# Antibody substitutions against Tail protein X

The target is Tail protein X from Hyphomicrobiales, whose residues appear without a prefix: MPQRVTVQRVGTTLDLLLFRAYGRRGNTSAMLSSAYALNRGIARRGTVLPLLTPVLLPDLDTSKPATKRAAVNLFGDT

The starting antibody Fv, with heavy (H:) and light (L:) chains each numbered sequentially, is: VH: QVQLQESGPGLVAPSQSLSITCTVSGFSLTNYYMNWVRQPPGKGLEWLGMIMKEGYAFYNSALKSRLSISKDNSKSQVFLKMNSLHTDDTARYYCARDDDSGMDYWGQGTTLTVSS VL: DIVLTQSPASLSASVGETVTITCRASGNVYNYLAWYQQKQGKSPQLLVYSASKLADGVPSRFSGSGSGTQYSLKINSLQPEDFGSYYCQHYLNAPETFGGGTKLEIK

Predicted complex (target, then binder):
């Protein structure tokens, strides 16, 4: 079931709310896209959400673990 | 080349405040989380907190009332502040880059001694 | 807060032996678990992330395994440069706590 939360701090984004609810399991593009779909019209408020904005958080999607970013080379091309 | 360098006061009296700066190069602070970790002499690693790419910080639960983490993306600097120092805060303090897959680069650390 | 209990606290082994260090979490960390090596007087270095993935440049004699609340680091064919301390750490959510550490001494 989707969780309902309310923005309680200035500067809050959907990414932050997802991280607070699910930790790094909420840090996926799929989770963010689901959150936008669940909260119709919220994108018009910008990335930073106003205080007291009600937000529905989607249920956790466990189908895809986080992937480490592709290579930043070690010091000196070795 | 990814580099991290901590700098701090070295010796501080009890009840005063600590400020440590982590200066980074070879990457942008807008793309990584940054962590602070300390290690008392002869003891293990203790996570102090992190600052997200977006600037929000999370803290060690036992220390949260005394800690503040901030950053200046344009100066490539991350800041750790700790108030009300005790002798138990004597440790080596590290900053580390977080690649969403653990802490892949660490600074050398800087030693803080809290003594009268 | 998730607490990590690492065992053993210290360990002695000979060059060429295989050792295993364990890390038990007080709650499921969903494979958001890392292992670090710290040699005397040096900064920690990442060995393993996501429970089982080797960090760049780490020799294949190191391997991580586990799931849920039980995780292990295995070191095959110990080398003299492997002595030092080893730490597990979860990074599922804040606070991202460390285990108590394992000191590995090579005879």

All structures and binding outcomes here are computed predictions that experiments have yet to test.

## Trial 1: D to I at position H:99, Y to G at position L:30

Q: How do these substitutions in CDR-H3 and CDR-L1 compare with the starting design?

A: The variant is inferior by the score, so the start remains the current lead. H:D99 only grazes K68, and isoleucine finds no lasting contact. L:Y30 packs against R25 and hydrogen-bonds to it, whereas glycine hardly reaches it. The pose shifts, and losing the tyrosine is the likelier cost.

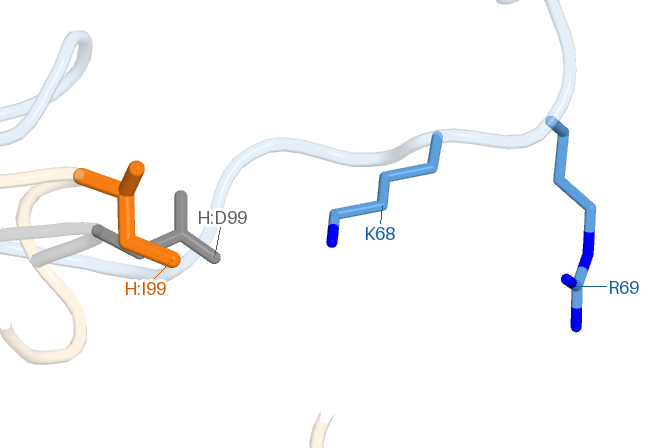
D to I at position H:99 near K68 and R69, with the old side chain gray, the new one orange and target residues blue. Dashes in these pictures mark polar contacts in a single prediction; the text counts only contacts that most of the models share.

## Trial 2: Y to D at position L:91, E to D at position L:96

Q: What do two aspartates do in CDR-L3?

A: By the score, the result is far inferior. In the current lead, L:Y91 packs against R24 and hydrogen-bonds to it through the backbone, while L:E96 forms a salt bridge with it. The variant cannot be placed reliably, suggesting that negative charge alone does not replace a well-fitted ring.

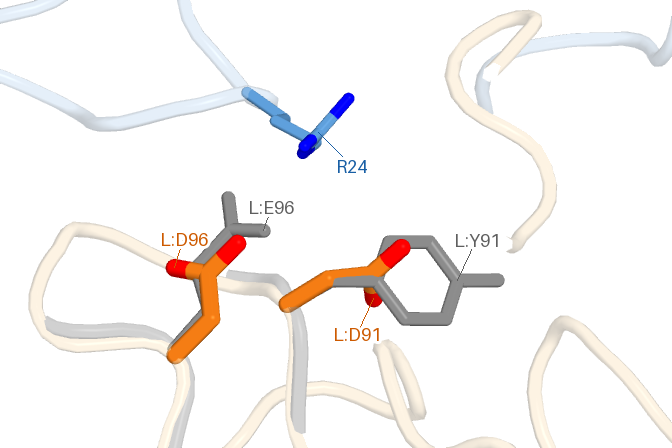
Aspartates at L:91 and L:96 beside R24, overlaid on the earlier pose.

## Trial 3: Y to V at position H:56, Y to F at position L:91

Q: What follows from replacing a tyrosine in both CDR-H2 and CDR-L3?

A: This pair is inferior by the score. L:F91 preserves both the packing and the backbone bond with R24. H:V56 still touches L16 but loses the tyrosine's packing on G11 and its hydrogen bond to that backbone. Valine's short reach and missing hydroxyl probably explain the decline.

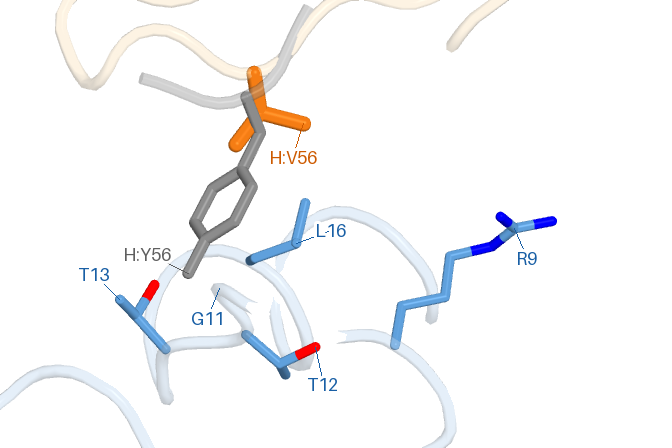
Y to V at position H:56, with R9, G11, T12, T13 and L16.

## Trial 4: K to S at position L:53, E to V at position L:96

Q: How does removing a charge from each of CDR-L2 and CDR-L3 turn out?

A: The score is essentially unchanged, and the current lead stays. Neither lysine nor serine at L:53 holds a contact with the target. L:V96 gives up the salt bridge to R24, which therefore looks dispensable, perhaps because H:D98 and H:D100 already pair with that arginine.

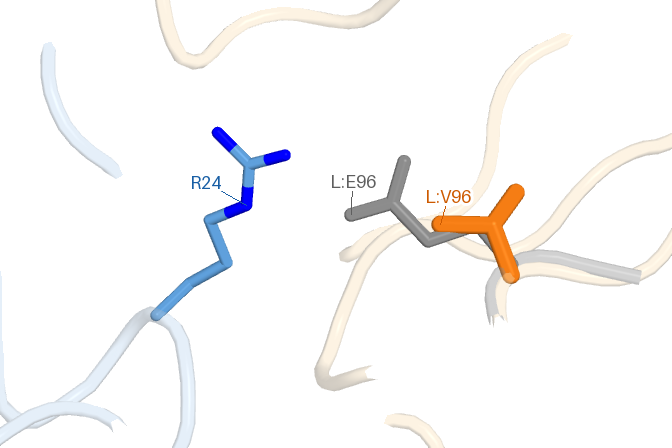
E to V at position L:96, shown with R24.

## Trial 5: F to I at position H:58, L to N at position L:92

Q: How do isoleucine in CDR-H2 and asparagine in CDR-L3 fare?

A: They give a design that is inferior by the score. H:F58 spans L16, F19 and R20, but isoleucine reaches only F19. L:N92 keeps the backbone-to-backbone hydrogen bond with R24 while losing leucine's packing against R25. Both substitutions reduce nonpolar contact, so either could be responsible.

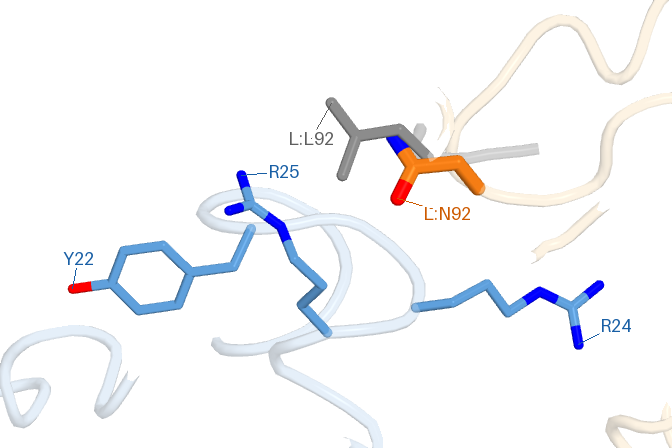
L to N at position L:92, with Y22, R24 and R25.

## Trial 6: E to K at position H:54, F to W at position H:58

Q: What happens when CDR-H2 receives a charge reversal and a larger ring?

A: The variant is superior by the score and becomes the current lead. H:E54 sits near D15, where like charges should repel; lysine instead packs against D15 and forms a salt bridge. H:W58 covers L16, F19 and R20, as phenylalanine does. The pose shifts, and H:Y56 gains a hydrogen bond to R20. Charge matching is an appealing explanation, although tryptophan's share cannot be separated.

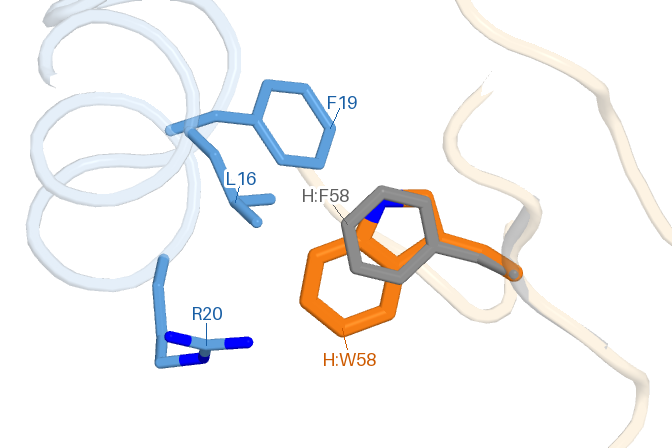
F to W at position H:58 against L16, F19 and R20, with the old binder overlaid on the new pose.

## Trial 7: N to Y at position L:31, L to R at position L:92

Q: Where do bulkier residues in CDR-L1 and CDR-L3 take the design?

A: It ends up far inferior by the score. The pose is different: L:Y31 packs against K64 and P65, where asparagine has no stable partner. L:R92 touches L60 and makes a backbone hydrogen bond to R25, but leucine's bond with R24 and packing on R25 are gone. A positive side chain may sit poorly beside these arginines.

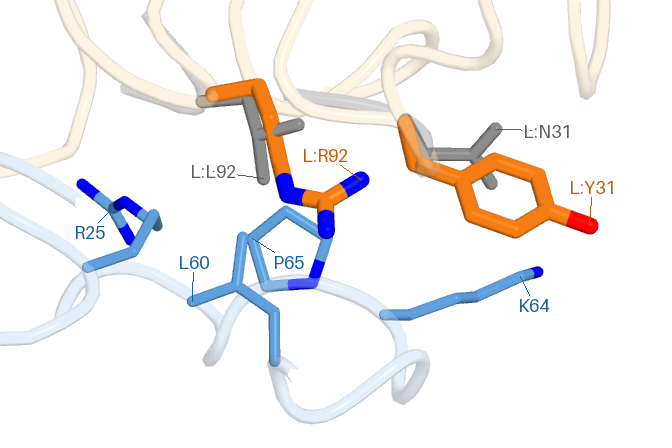
L:Y31 and L:R92 with R25, L60, K64 and P65, the old binder overlaid on the new pose.

## Trial 8: Y to E at position H:33, Y to I at position L:32

Q: What is the effect of exchanging a tyrosine in each chain's first CDR?

A: The score marks the variant as far inferior, and no dependable pose emerges. In the current lead, H:Y33 packs against R24 and hydrogen-bonds to N27, while L:Y32 lies against R24 and R25. Flat aromatic rings suit arginine's planar, charged end, and neither replacement offers that surface.

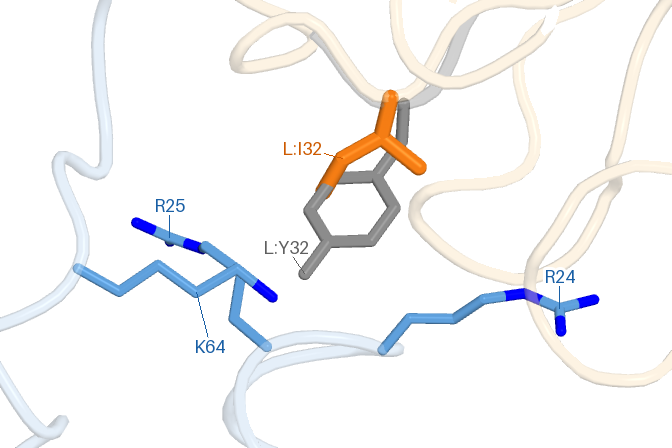
Y to I at position L:32 near R24, R25 and K64, overlaid on the earlier pose.

## Trial 9: Y to D at position H:33, Y to I at position L:30, Y to Q at position L:32

Q: What about other side chains at those sites, plus a further CDR-L1 substitution?

A: This combination is far inferior by the score, with its placement uncertain. It removes the rings that pack against R24 and R25, including L:Y30 on R25. Polar or branched replacements apparently cannot compensate, though no single substitution can be blamed.

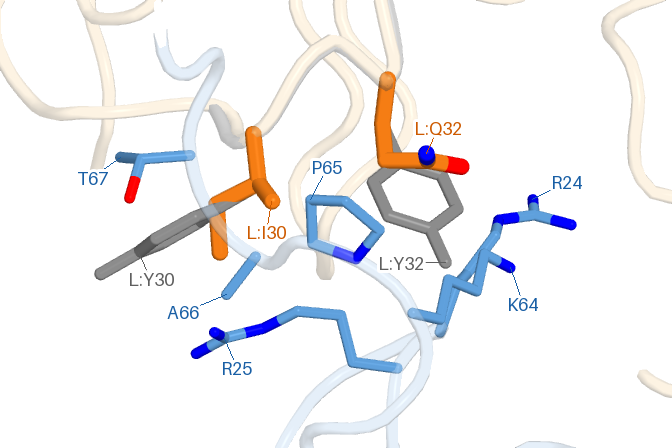
L:I30 and L:Q32 near R24, R25 and K64 through T67, overlaid on the earlier pose.

## Trial 10: D to Y at position H:98, N to D at position L:31, Y to W at position L:91

Q: How does rearranging acids and rings across CDR-H3, CDR-L1 and CDR-L3 work out?

A: The outcome is far inferior by the score, and the complex is not modelled convincingly. Tyrosine cannot reproduce the salt bridge from H:D98 to R24, and tryptophan may crowd the space where L:Y91 meets that arginine. L:N31 has no persistent contact to lose.

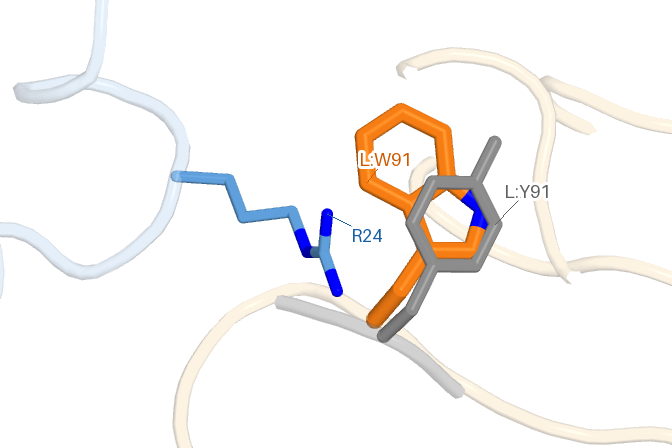
Y to W at position L:91 beside R24, overlaid on the earlier pose.

## Trial 11: Y to F at position H:33, E to S at position L:96

Q: What comes of dropping a hydroxyl in CDR-H1 and an acid in CDR-L3?

A: By the score this design is superior, and it takes over as the current lead. H:F33 loses the hydrogen bond to N27 but keeps R24 and, in a shifted pose, also packs against F19. L:S96 gives up the R24 salt bridge and makes no lasting contact. The added nonpolar packing may outweigh both losses, but neither substitution is tested alone.

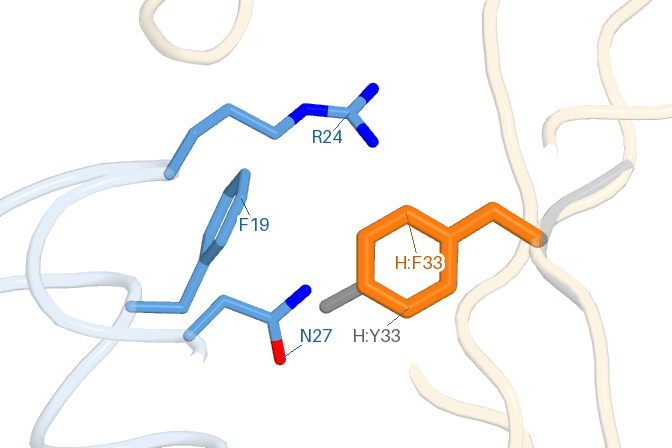
Y to F at position H:33 with F19, R24 and N27, the old binder overlaid on the new pose.

## Trial 12: K to N at position H:53, M to K at position H:103

Q: How does the design respond to these substitutions in CDR-H2 and CDR-H3?

A: It is far inferior by the score and has no trustworthy pose. Neither original residue consistently touches the target, so the contacts do not explain this. One possibility is that lysine at H:103 disturbs the antibody's own packing.

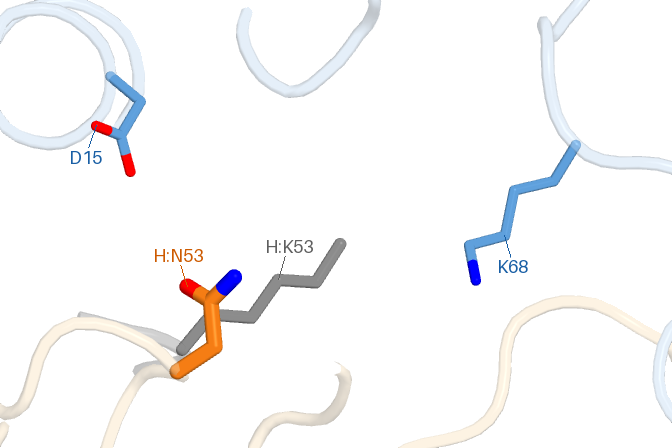
K to N at position H:53 with D15 and K68, overlaid on the earlier pose.

## Trial 13: F to V at position H:33, Y to L at position L:30, L to Y at position L:92

Q: What if both first CDRs lose a ring while CDR-L3 gains one?

A: The trade proves far inferior by the score, leaving the pose unresolved. Valine is probably too small to span F19 and R24 as H:F33 does. L:Y30 and L:L92, which both pack against R25, change simultaneously, so tyrosine at L:92 cannot be judged separately.

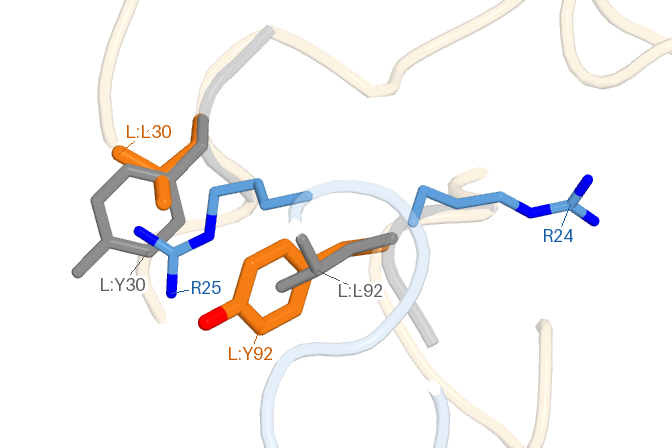
L:L30 and L:Y92 near R24 and R25, overlaid on the earlier pose.

## Trial 14: D to G at position H:99, L to F at position L:92, N to K at position L:93

Q: What do these substitutions in the third CDR of each chain bring?

A: The variant is superior by the score, and all three pass into the current lead. L:F92 retains leucine's backbone bond with R24 and packing on R25, and also reaches Y22. H:99 lacks a stable contact before and after, while either residue at L:93 only brushes F19 and G23. The new aromatic packing is the most visible explanation, though it is not isolated.

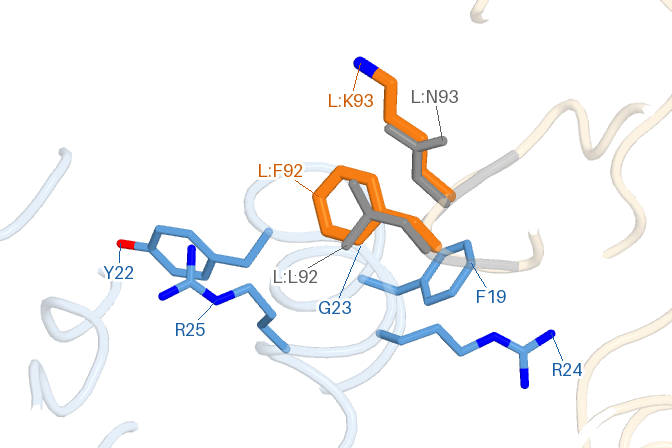
L:F92 and L:K93 with F19, Y22, G23, R24 and R25.

## Trial 15: F to D at position H:33, Y to D at position L:32, F to G at position L:92

Q: How do two aspartates and a glycine perform in place of aromatic residues?

A: They are far inferior by the score, yielding no reliable pose. The departing rings together cover F19, Y22, R24 and R25. As in trial 2, acids offered to the arginines seem unable to make up for lost packing.

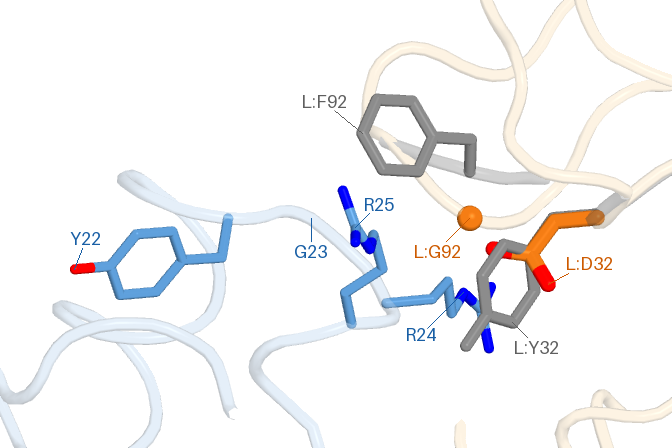
L:D32 and L:G92 near Y22 through R25, overlaid on the earlier pose.

## Trial 16: Y to L at position H:56, Y to K at position L:32, K to Y at position L:93

Q: What results from replacing tyrosines in CDR-H2 and CDR-L1 while adding one to CDR-L3?

A: The score shows a far inferior design, whose position on the target is uncertain. H:Y56 packs against L16 and hydrogen-bonds to R20, a bond that leucine's side chain cannot make. L:K32 puts positive charge where a ring meets R24 and R25, plausibly causing repulsion. L:K93 has only glancing contacts to lose.

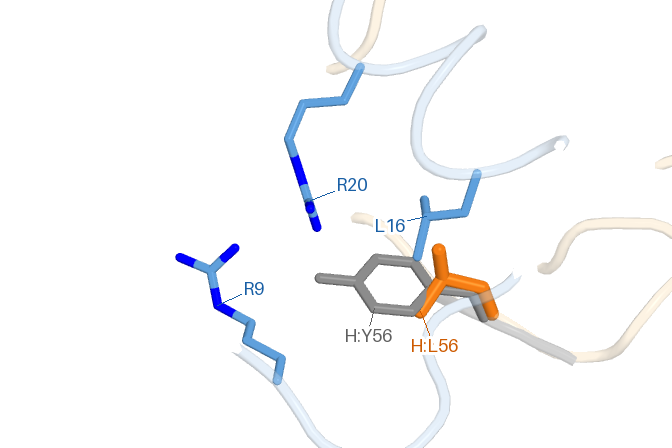
Y to L at position H:56 near R9, L16 and R20, overlaid on the earlier pose.

## The final design

The best design comes from trial 14 and carries the substitutions of trials 6, 11 and 14. It is far superior to the start by the score, with moderate confidence in its predicted interface.

Its sequence is: VH: QVQLQESGPGLVAPSQSLSITCTVSGFSLTNYFMNWVRQPPGKGLEWLGMIMKKGYAWYNSALKSRLSISKDNSKSQVFLKMNSLHTDDTARYYCARDGDSGMDYWGQGTTLTVSS VL: DIVLTQSPASLSASVGETVTITCRASGNVYNYLAWYQQKQGKSPQLLVYSASKLADGVPSRFSGSGSGTQYSLKINSLQPEDFGSYYCQHYFKAPSTFGGGTKLEIK

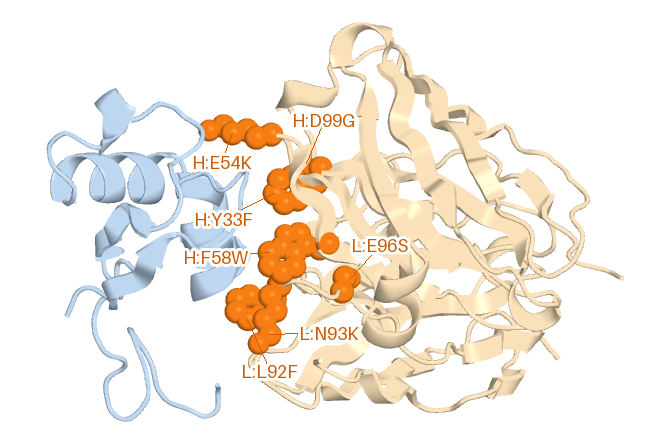
The final complex, with the target pale blue, the binder pale orange and side chains that differ from the start as orange spheres.

## What the target wants from a binder

The predictions favor surrounding the helical residues R24 and R25 with aromatic rings: H:F33, L:Y30, L:Y32, L:Y91 and L:F92, the last also reaching Y22. H:D98 and H:D100 supply salt bridges to R24, and L:91 and L:92 add backbone hydrogen bonds. An acid at L:96 appears optional.

At L16, F19 and R20, they favor broad nonpolar cover from H:F33, H:M50, H:M52 and H:W58, with H:Y56 providing both packing and a hydrogen bond. Opposite D15, they favor a positive side chain such as H:K54, which also packs against T13 and T47.

They disfavor trading these rings for small, aliphatic or charged side chains, placing positive charge at L:32 or L:92, and assuming that residues without target contacts are free to change. Because every trial combines substitutions, these preferences remain inferences about predicted binding.